Side-chain changes in a nanobody against a Mycolicibacterium wolinskyi membrane protein

The target was a membrane protein from Mycolicibacterium wolinskyi, possibly a single domain of it: MPAVLAVGTPTAAAKNGDTHVTGQGIEQTIDCNNSTLFVNGTGNQVNALGTCWAVTVQGSSNVVIADNVVNDITVYGWDQTVFFKNGAPVLVDRGRELGMTNRLDRVPA

The starting nanobody, numbered sequentially along its chain, was: QVQLQESGGGLVQAGGSLRLSCAASGSIENVISMTWYRQAPGKQREWVATMLKNGDTYYASSVEGRFTLSRDNAKNTVYLQMNSLKPEDTAVYYCNLLLIDGSYWGQGTQVTVSS

All structures and binding outcomes here were computed, and none was measured in an experiment.

The first mutant combined Ile32 to Arg in CDR1 with Leu52 to Val and Lys53 to Val in CDR2, and the prediction was that binding weakened greatly. In the template, the best design so far, Ile32 lay against target Gly43 and Gln45, Leu52 against target Val63 and Ile65, and Lys53 formed a salt bridge with target Glu27. The mutant could not be placed reliably, and no single mutation could be blamed.

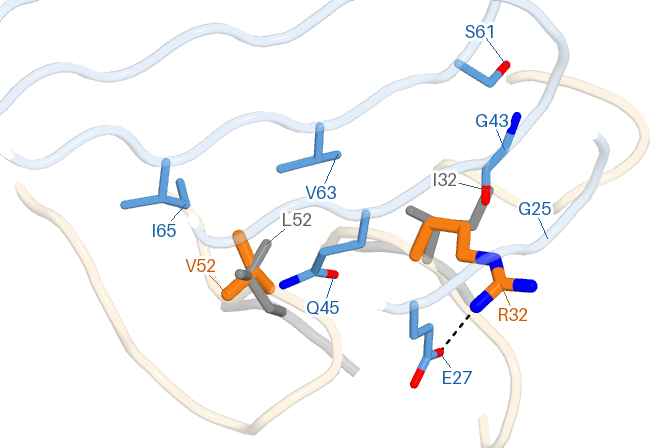
Ile32 to Arg and Leu52 to Val near target Gln45, Val63 and Ile65, with old side chains gray, new ones orange and target residues blue. Throughout, dashed lines are the polar contacts of just the one model drawn; some don't hold up in repeat predictions, and the text doesn't count them.

With Leu52 to Ala alone, the nanobody was expected to bind much less strongly. Its position on the target became uncertain. A methyl group probably could not reach the hydrophobic patch that leucine had covered at target Val63 and Ile65.

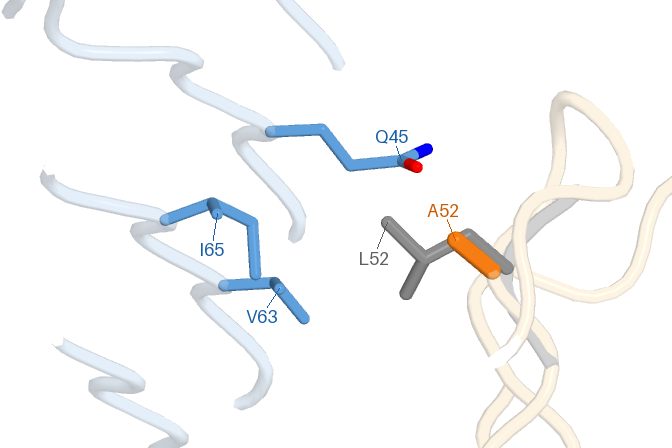
Leu52 to Ala, overlaid on the template's pose, with target Gln45, Val63 and Ile65.

Owing to Ile32 to Thr, the modelled complex weakened sharply and lost its defined arrangement. Threonine keeps the branching of isoleucine but is smaller and more polar, so it may have covered target Gly43 and Gln45 less well.

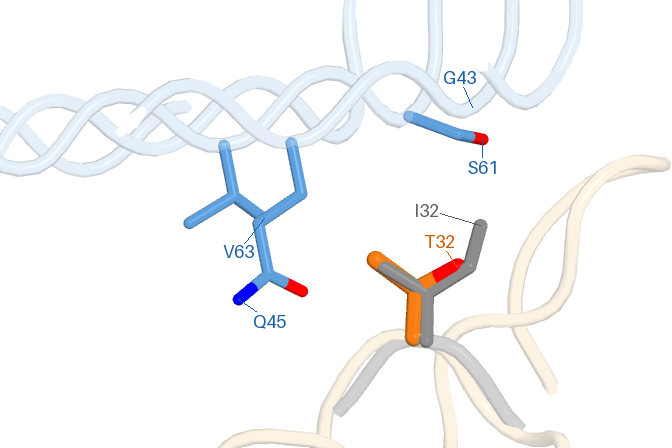
Ile32 to Thr beside target Gly43 and Gln45.

Following Ile100 to Leu in CDR3, predicted binding was weaker. Isoleucine had touched target Gln24 and Thr42, whereas leucine touched Thr42 and Gly43. Since the two are isomers, shape appeared to matter here as well as hydrophobicity.

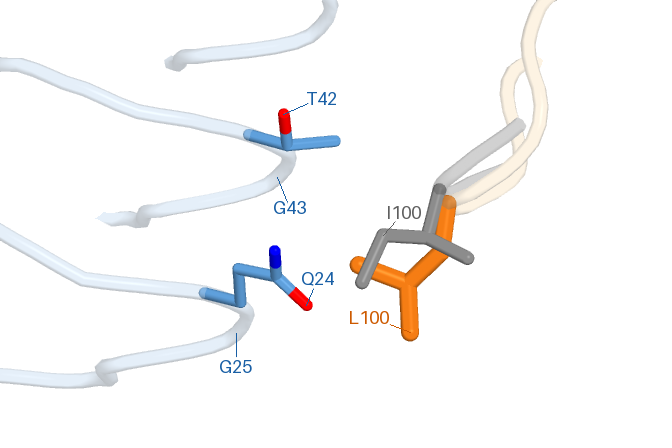
Ile100 to Leu with target Gln24, Thr42 and Gly43.

For Leu98 to Tyr, also in CDR3, the forecast was a large loss of binding. Leucine had rested on target Ser61 and Asp79, and the mutant had no dependable pose. The rigid aromatic ring may have been too bulky for this space.

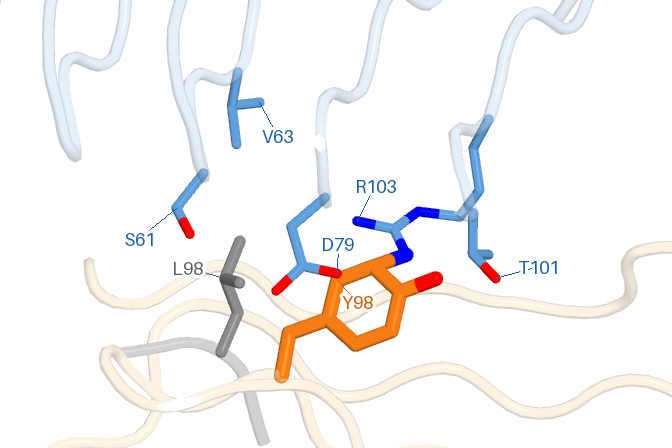
Leu98 to Tyr near target Ser61 and Asp79.

When Leu99 to Ala, Ile100 to Leu and Ser103 to Tyr were combined in CDR3, the nanobody was predicted to bind far less strongly. The template's hydrogen bonds, from the Leu99 backbone to target Ser61 and from Ser103 to target Asp79, could not be followed in the uncertain complex. Leu100 had already been unfavorable alone, but the share of the other mutations was unknown.

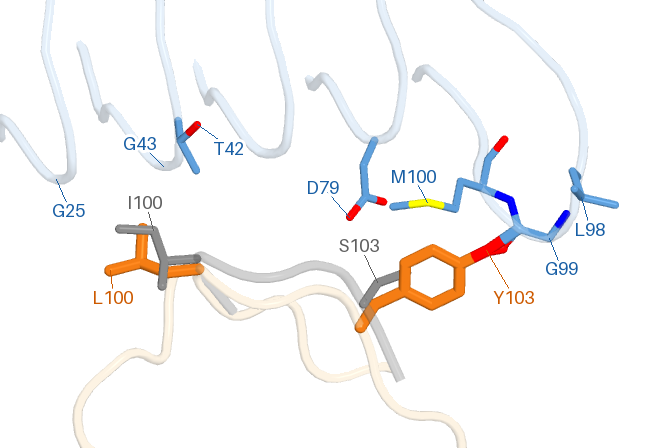
Ile100 to Leu and Ser103 to Tyr with target Thr42, Gly43 and Asp79.

With Leu98 to Gln, the computed complex stayed about as stable as before. Glutamine kept the contacts with target Ser61 and Asp79 and added a hydrogen bond to the Asp79 backbone. Meanwhile, binder Ile32 left target Gln45 and binder Ile100 left target Gln24, perhaps cancelling the gain. Position 98 apparently did not require a hydrophobic residue, but the mutation was not retained.

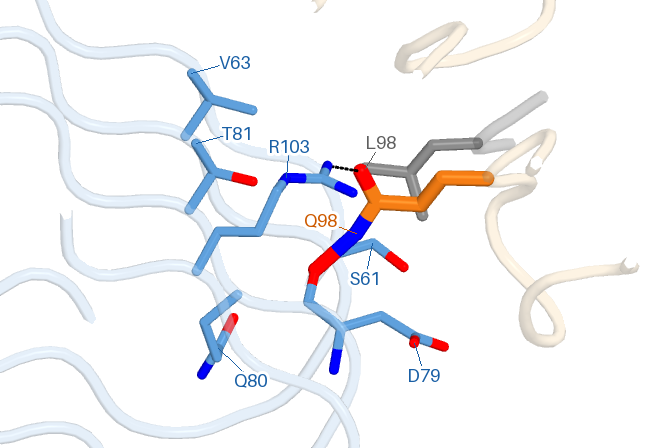
Leu98 to Gln with target Ser61 and Asp79.

After Tyr58 to Phe in CDR2, the nanobody was expected to bind more weakly. Tyrosine had lain against target Ile65, Phe83 and Val107, and the mutant's placement was unreliable. Phenylalanine lacks only the hydroxyl, and these nonpolar contacts did not explain why that group mattered.

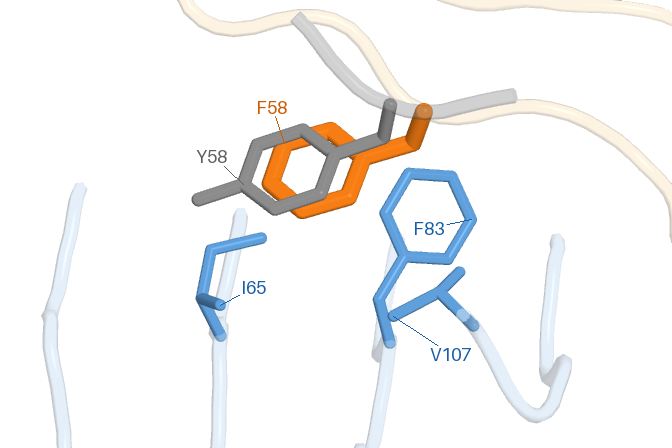
Tyr58 to Phe with target Ile65, Phe83 and Val107.

The prediction for the neighboring Tyr59 to Phe was that binding remained essentially unchanged. Either ring only grazed target Pro108, so the hydroxyl probably had little to do at the interface. The template kept its tyrosine.

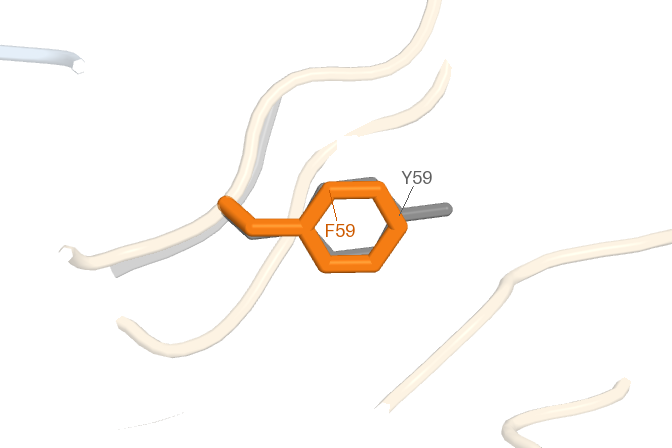
Tyr59 to Phe, with no target residue near enough to be drawn.

Given Ile32 to Tyr, Tyr58 to Val and Ile100 to Leu together, the nanobody was predicted to bind much less strongly. No trustworthy pose emerged. The mutant had reshaped separate contacts with target Gly43, Phe83 and Thr42 at once, so the effect of a ring at binder position 32 could not be isolated.

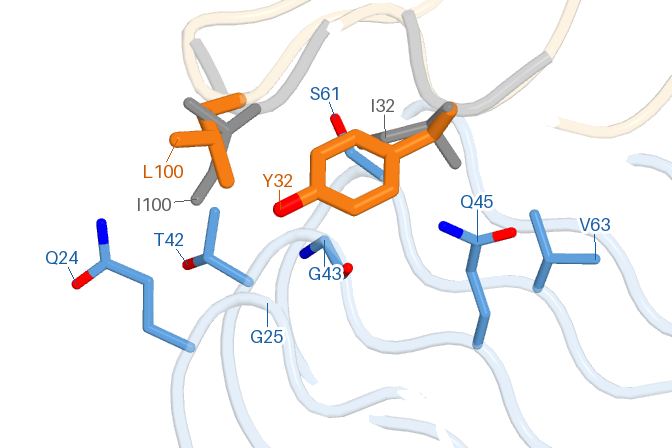
Ile32 to Tyr and Ile100 to Leu, overlaid on the template's pose, with target Gln24, Thr42, Gly43 and Gln45.

Owing to Tyr58 to Gln, Leu98 to Tyr and Ile100 to Asn, the modelled complex became far weaker and poorly defined. Polar amides replaced the residues that had covered target Phe83 and Thr42. However, Tyr98 had produced a large loss alone, so the result said little about either amide.

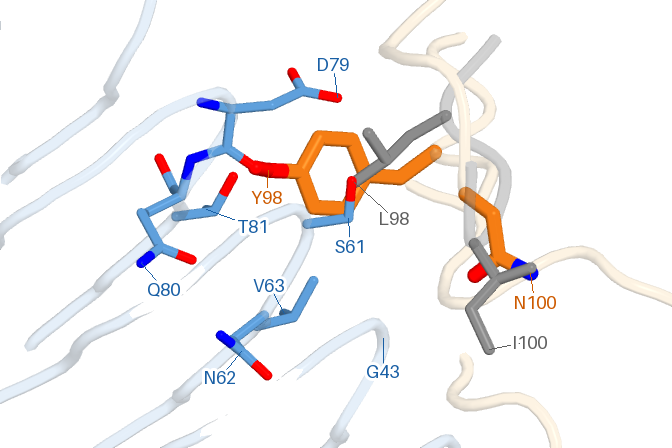
Leu98 to Tyr and Ile100 to Asn near target Gly43, Ser61 and Asp79.

Following Leu52 to Glu, Gly102 to Asn and Ser103 to Thr, predicted binding fell steeply, with no settled pose. A carboxylate would be expected to suit target Val63 and Ile65 poorly. In CDR3, Gly102 had only brushed target Ser61 and Asp79, and Ser103 had hydrogen-bonded to Asp79. Larger residues there might also have contributed.

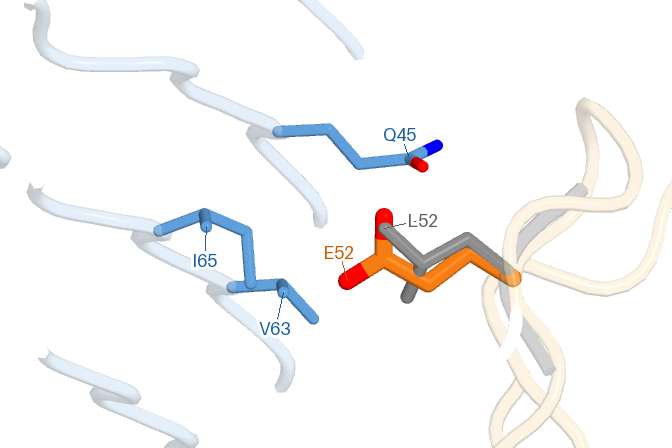
Leu52 to Glu, overlaid on the template's pose, with target Gln45, Val63 and Ile65.

For Leu98 to Gly, Leu99 to Glu and Asp101 to Arg, all in CDR3, the forecast was a large gain in binding. Gly98 kept only a faint contact with target Ser61 and Asp79, Glu99 preserved the backbone hydrogen bond to Ser61, and Arg101, like the aspartate before it, had no stable partner on the target. Elsewhere, binder Tyr37 gained target Thr101, binder Ser103 settled against target Asp79, and binder Ile100 exchanged target Gln24 for Gly25. Binder Trp47 and Glu64 lost touch with target Val107 and Pro108, respectively. Less bulk and more flexibility may have let the loop seat differently, but no one mutation could be credited. This mutant became the template.

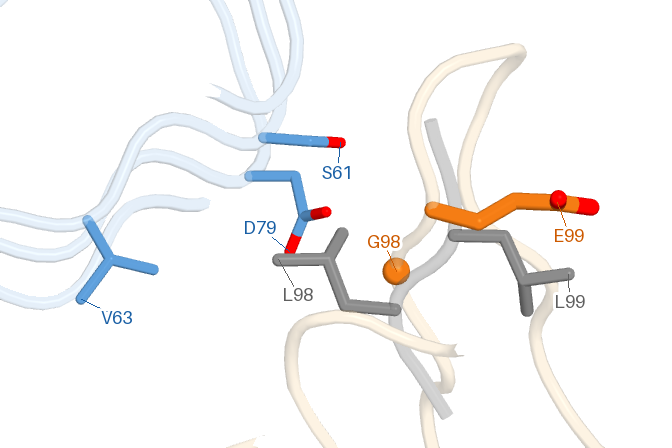
Leu98 to Gly and Leu99 to Glu with target Ser61, Val63 and Asp79.

When this template received Ser103 to Arg, it was expected to bind far less strongly. Serine had sat against target Asp79, which might have seemed a natural partner for arginine, yet the mutant could not be positioned with confidence. The long, charged side chain may have found no workable orientation there.

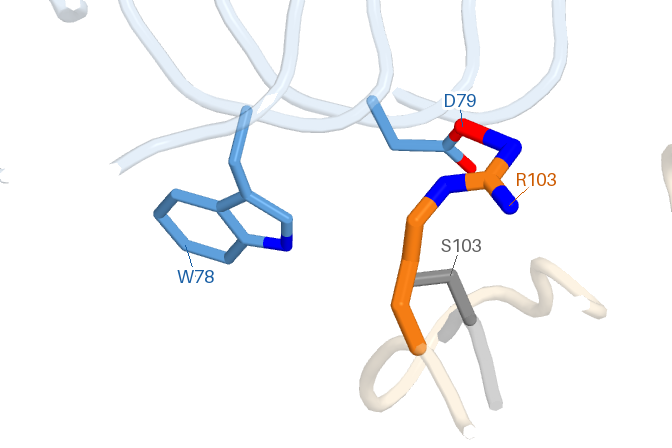
Ser103 to Arg near target Trp78 and Asp79.

With Tyr58 to Val, now tested alone, the computed complex weakened greatly and its geometry became uncertain. Valine is hydrophobic but was probably too short to span target Ile65, Phe83 and Val107. Together with the phenylalanine mutant, this suggested that the whole tyrosine side chain mattered.

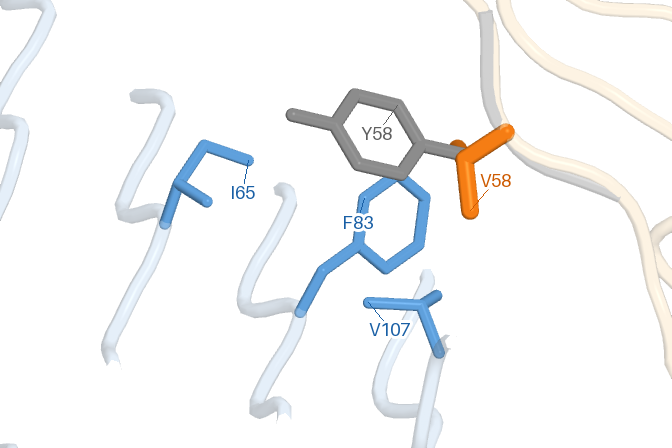
Tyr58 to Val, overlaid on the template's pose, with target Ile65, Phe83 and Val107.

Following Thr35 to Asn in CDR1, the nanobody was predicted to bind more strongly. Threonine had simply touched target Arg103, whereas asparagine also hydrogen-bonded to it. An amide oxygen is a good acceptor for a guanidinium group, which plausibly explained the gain. Binder Ile100 moved from target Gly25 back to Gln24, and the salt bridge between binder Lys53 and target Glu27 disappeared. Asn35 joined the template.

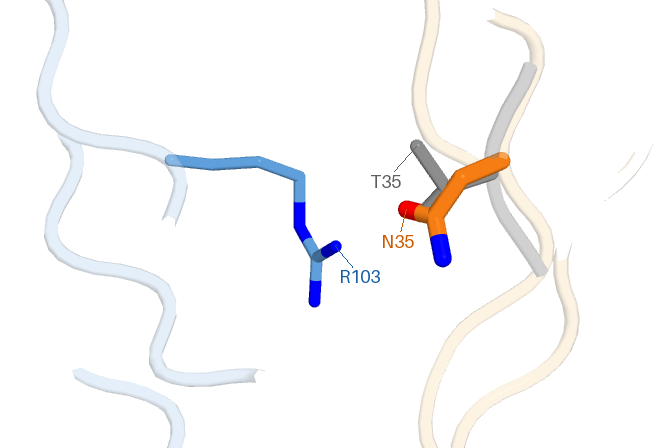
Thr35 to Asn with target Arg103.

The prediction for Ser103 to Gln was that binding strengthened greatly. Where serine had touched only target Asp79, glutamine lay against target Trp78, Asp79 and Thr101 and hydrogen-bonded to the Thr101 backbone. Given the arginine result, the benefit probably came from reach combined with a neutral amide. Binder Ser33 also gained a hydrogen bond to target Asp79, and binder Trp47 recovered target Val107. Binder Ile32 shifted from target Gly43 and Gln45 to Ser61, while binder Leu52 released target Ile65. The mutation was kept.

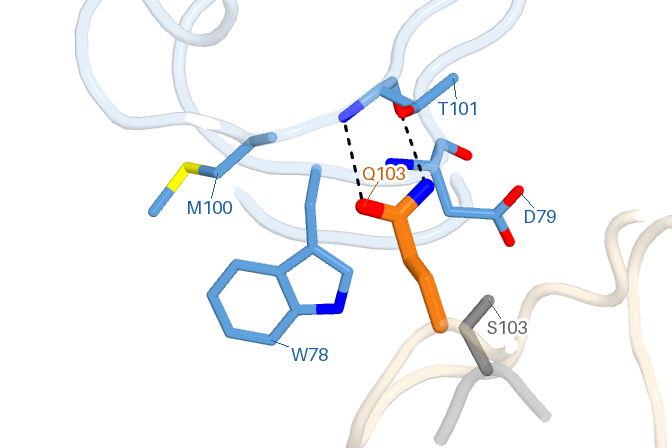
Ser103 to Gln with target Trp78, Asp79, Met100 and Thr101.

This last mutant was the best design, with a confidently modelled interface and far stronger predicted binding than the start. It carried Thr35 to Asn, Leu98 to Gly, Leu99 to Glu, Asp101 to Arg and Ser103 to Gln: QVQLQESGGGLVQAGGSLRLSCAASGSIENVISMNWYRQAPGKQREWVATMLKNGDTYYASSVEGRFTLSRDNAKNTVYLQMNSLKPEDTAVYYCNLGEIRGQYWGQGTQVTVSS

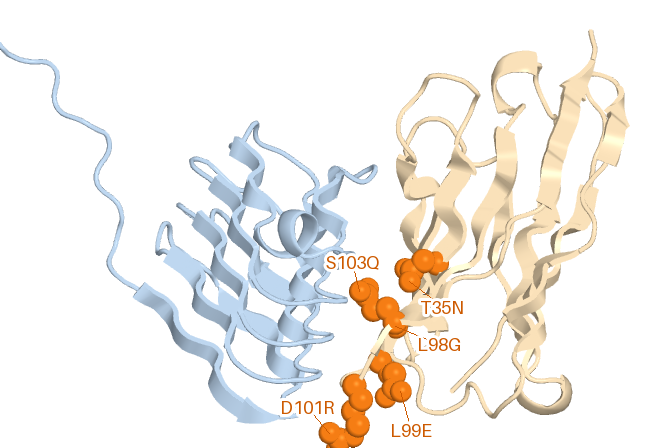
The final complex, with the target pale blue, the nanobody pale orange and the mutated side chains as orange spheres.

Overall, the predictions favored hydrophobic cover for the target's strands and neutral hydrogen-bonding groups for the polar surface beside them. Binder Trp47, Thr50, Leu52 and Tyr58 covered the patch formed by target Val63, Ile65, Phe83 and Val107. Target Arg103 took hydrogen bonds from binder Ser33, Asn35 and Tyr37, and the target loops at Trp78, Asp79 and Thr101 suited glutamine at binder position 103. The backbone of binder residues 99 and 100 held the target loop at Ser60 and Ser61, with isoleucine preferred to leucine against target Thr42. Glycine at binder position 98 was favored in combination with Glu99 and Arg101.

The changes to avoid, by these predictions, were shortening binder Leu52, replacing Tyr58 even with phenylalanine, and introducing threonine at 32, tyrosine at 98 or arginine at 103. The salt bridge to target Glu27 appeared dispensable, and a nearby opposite charge was not enough to make a mutation favorable.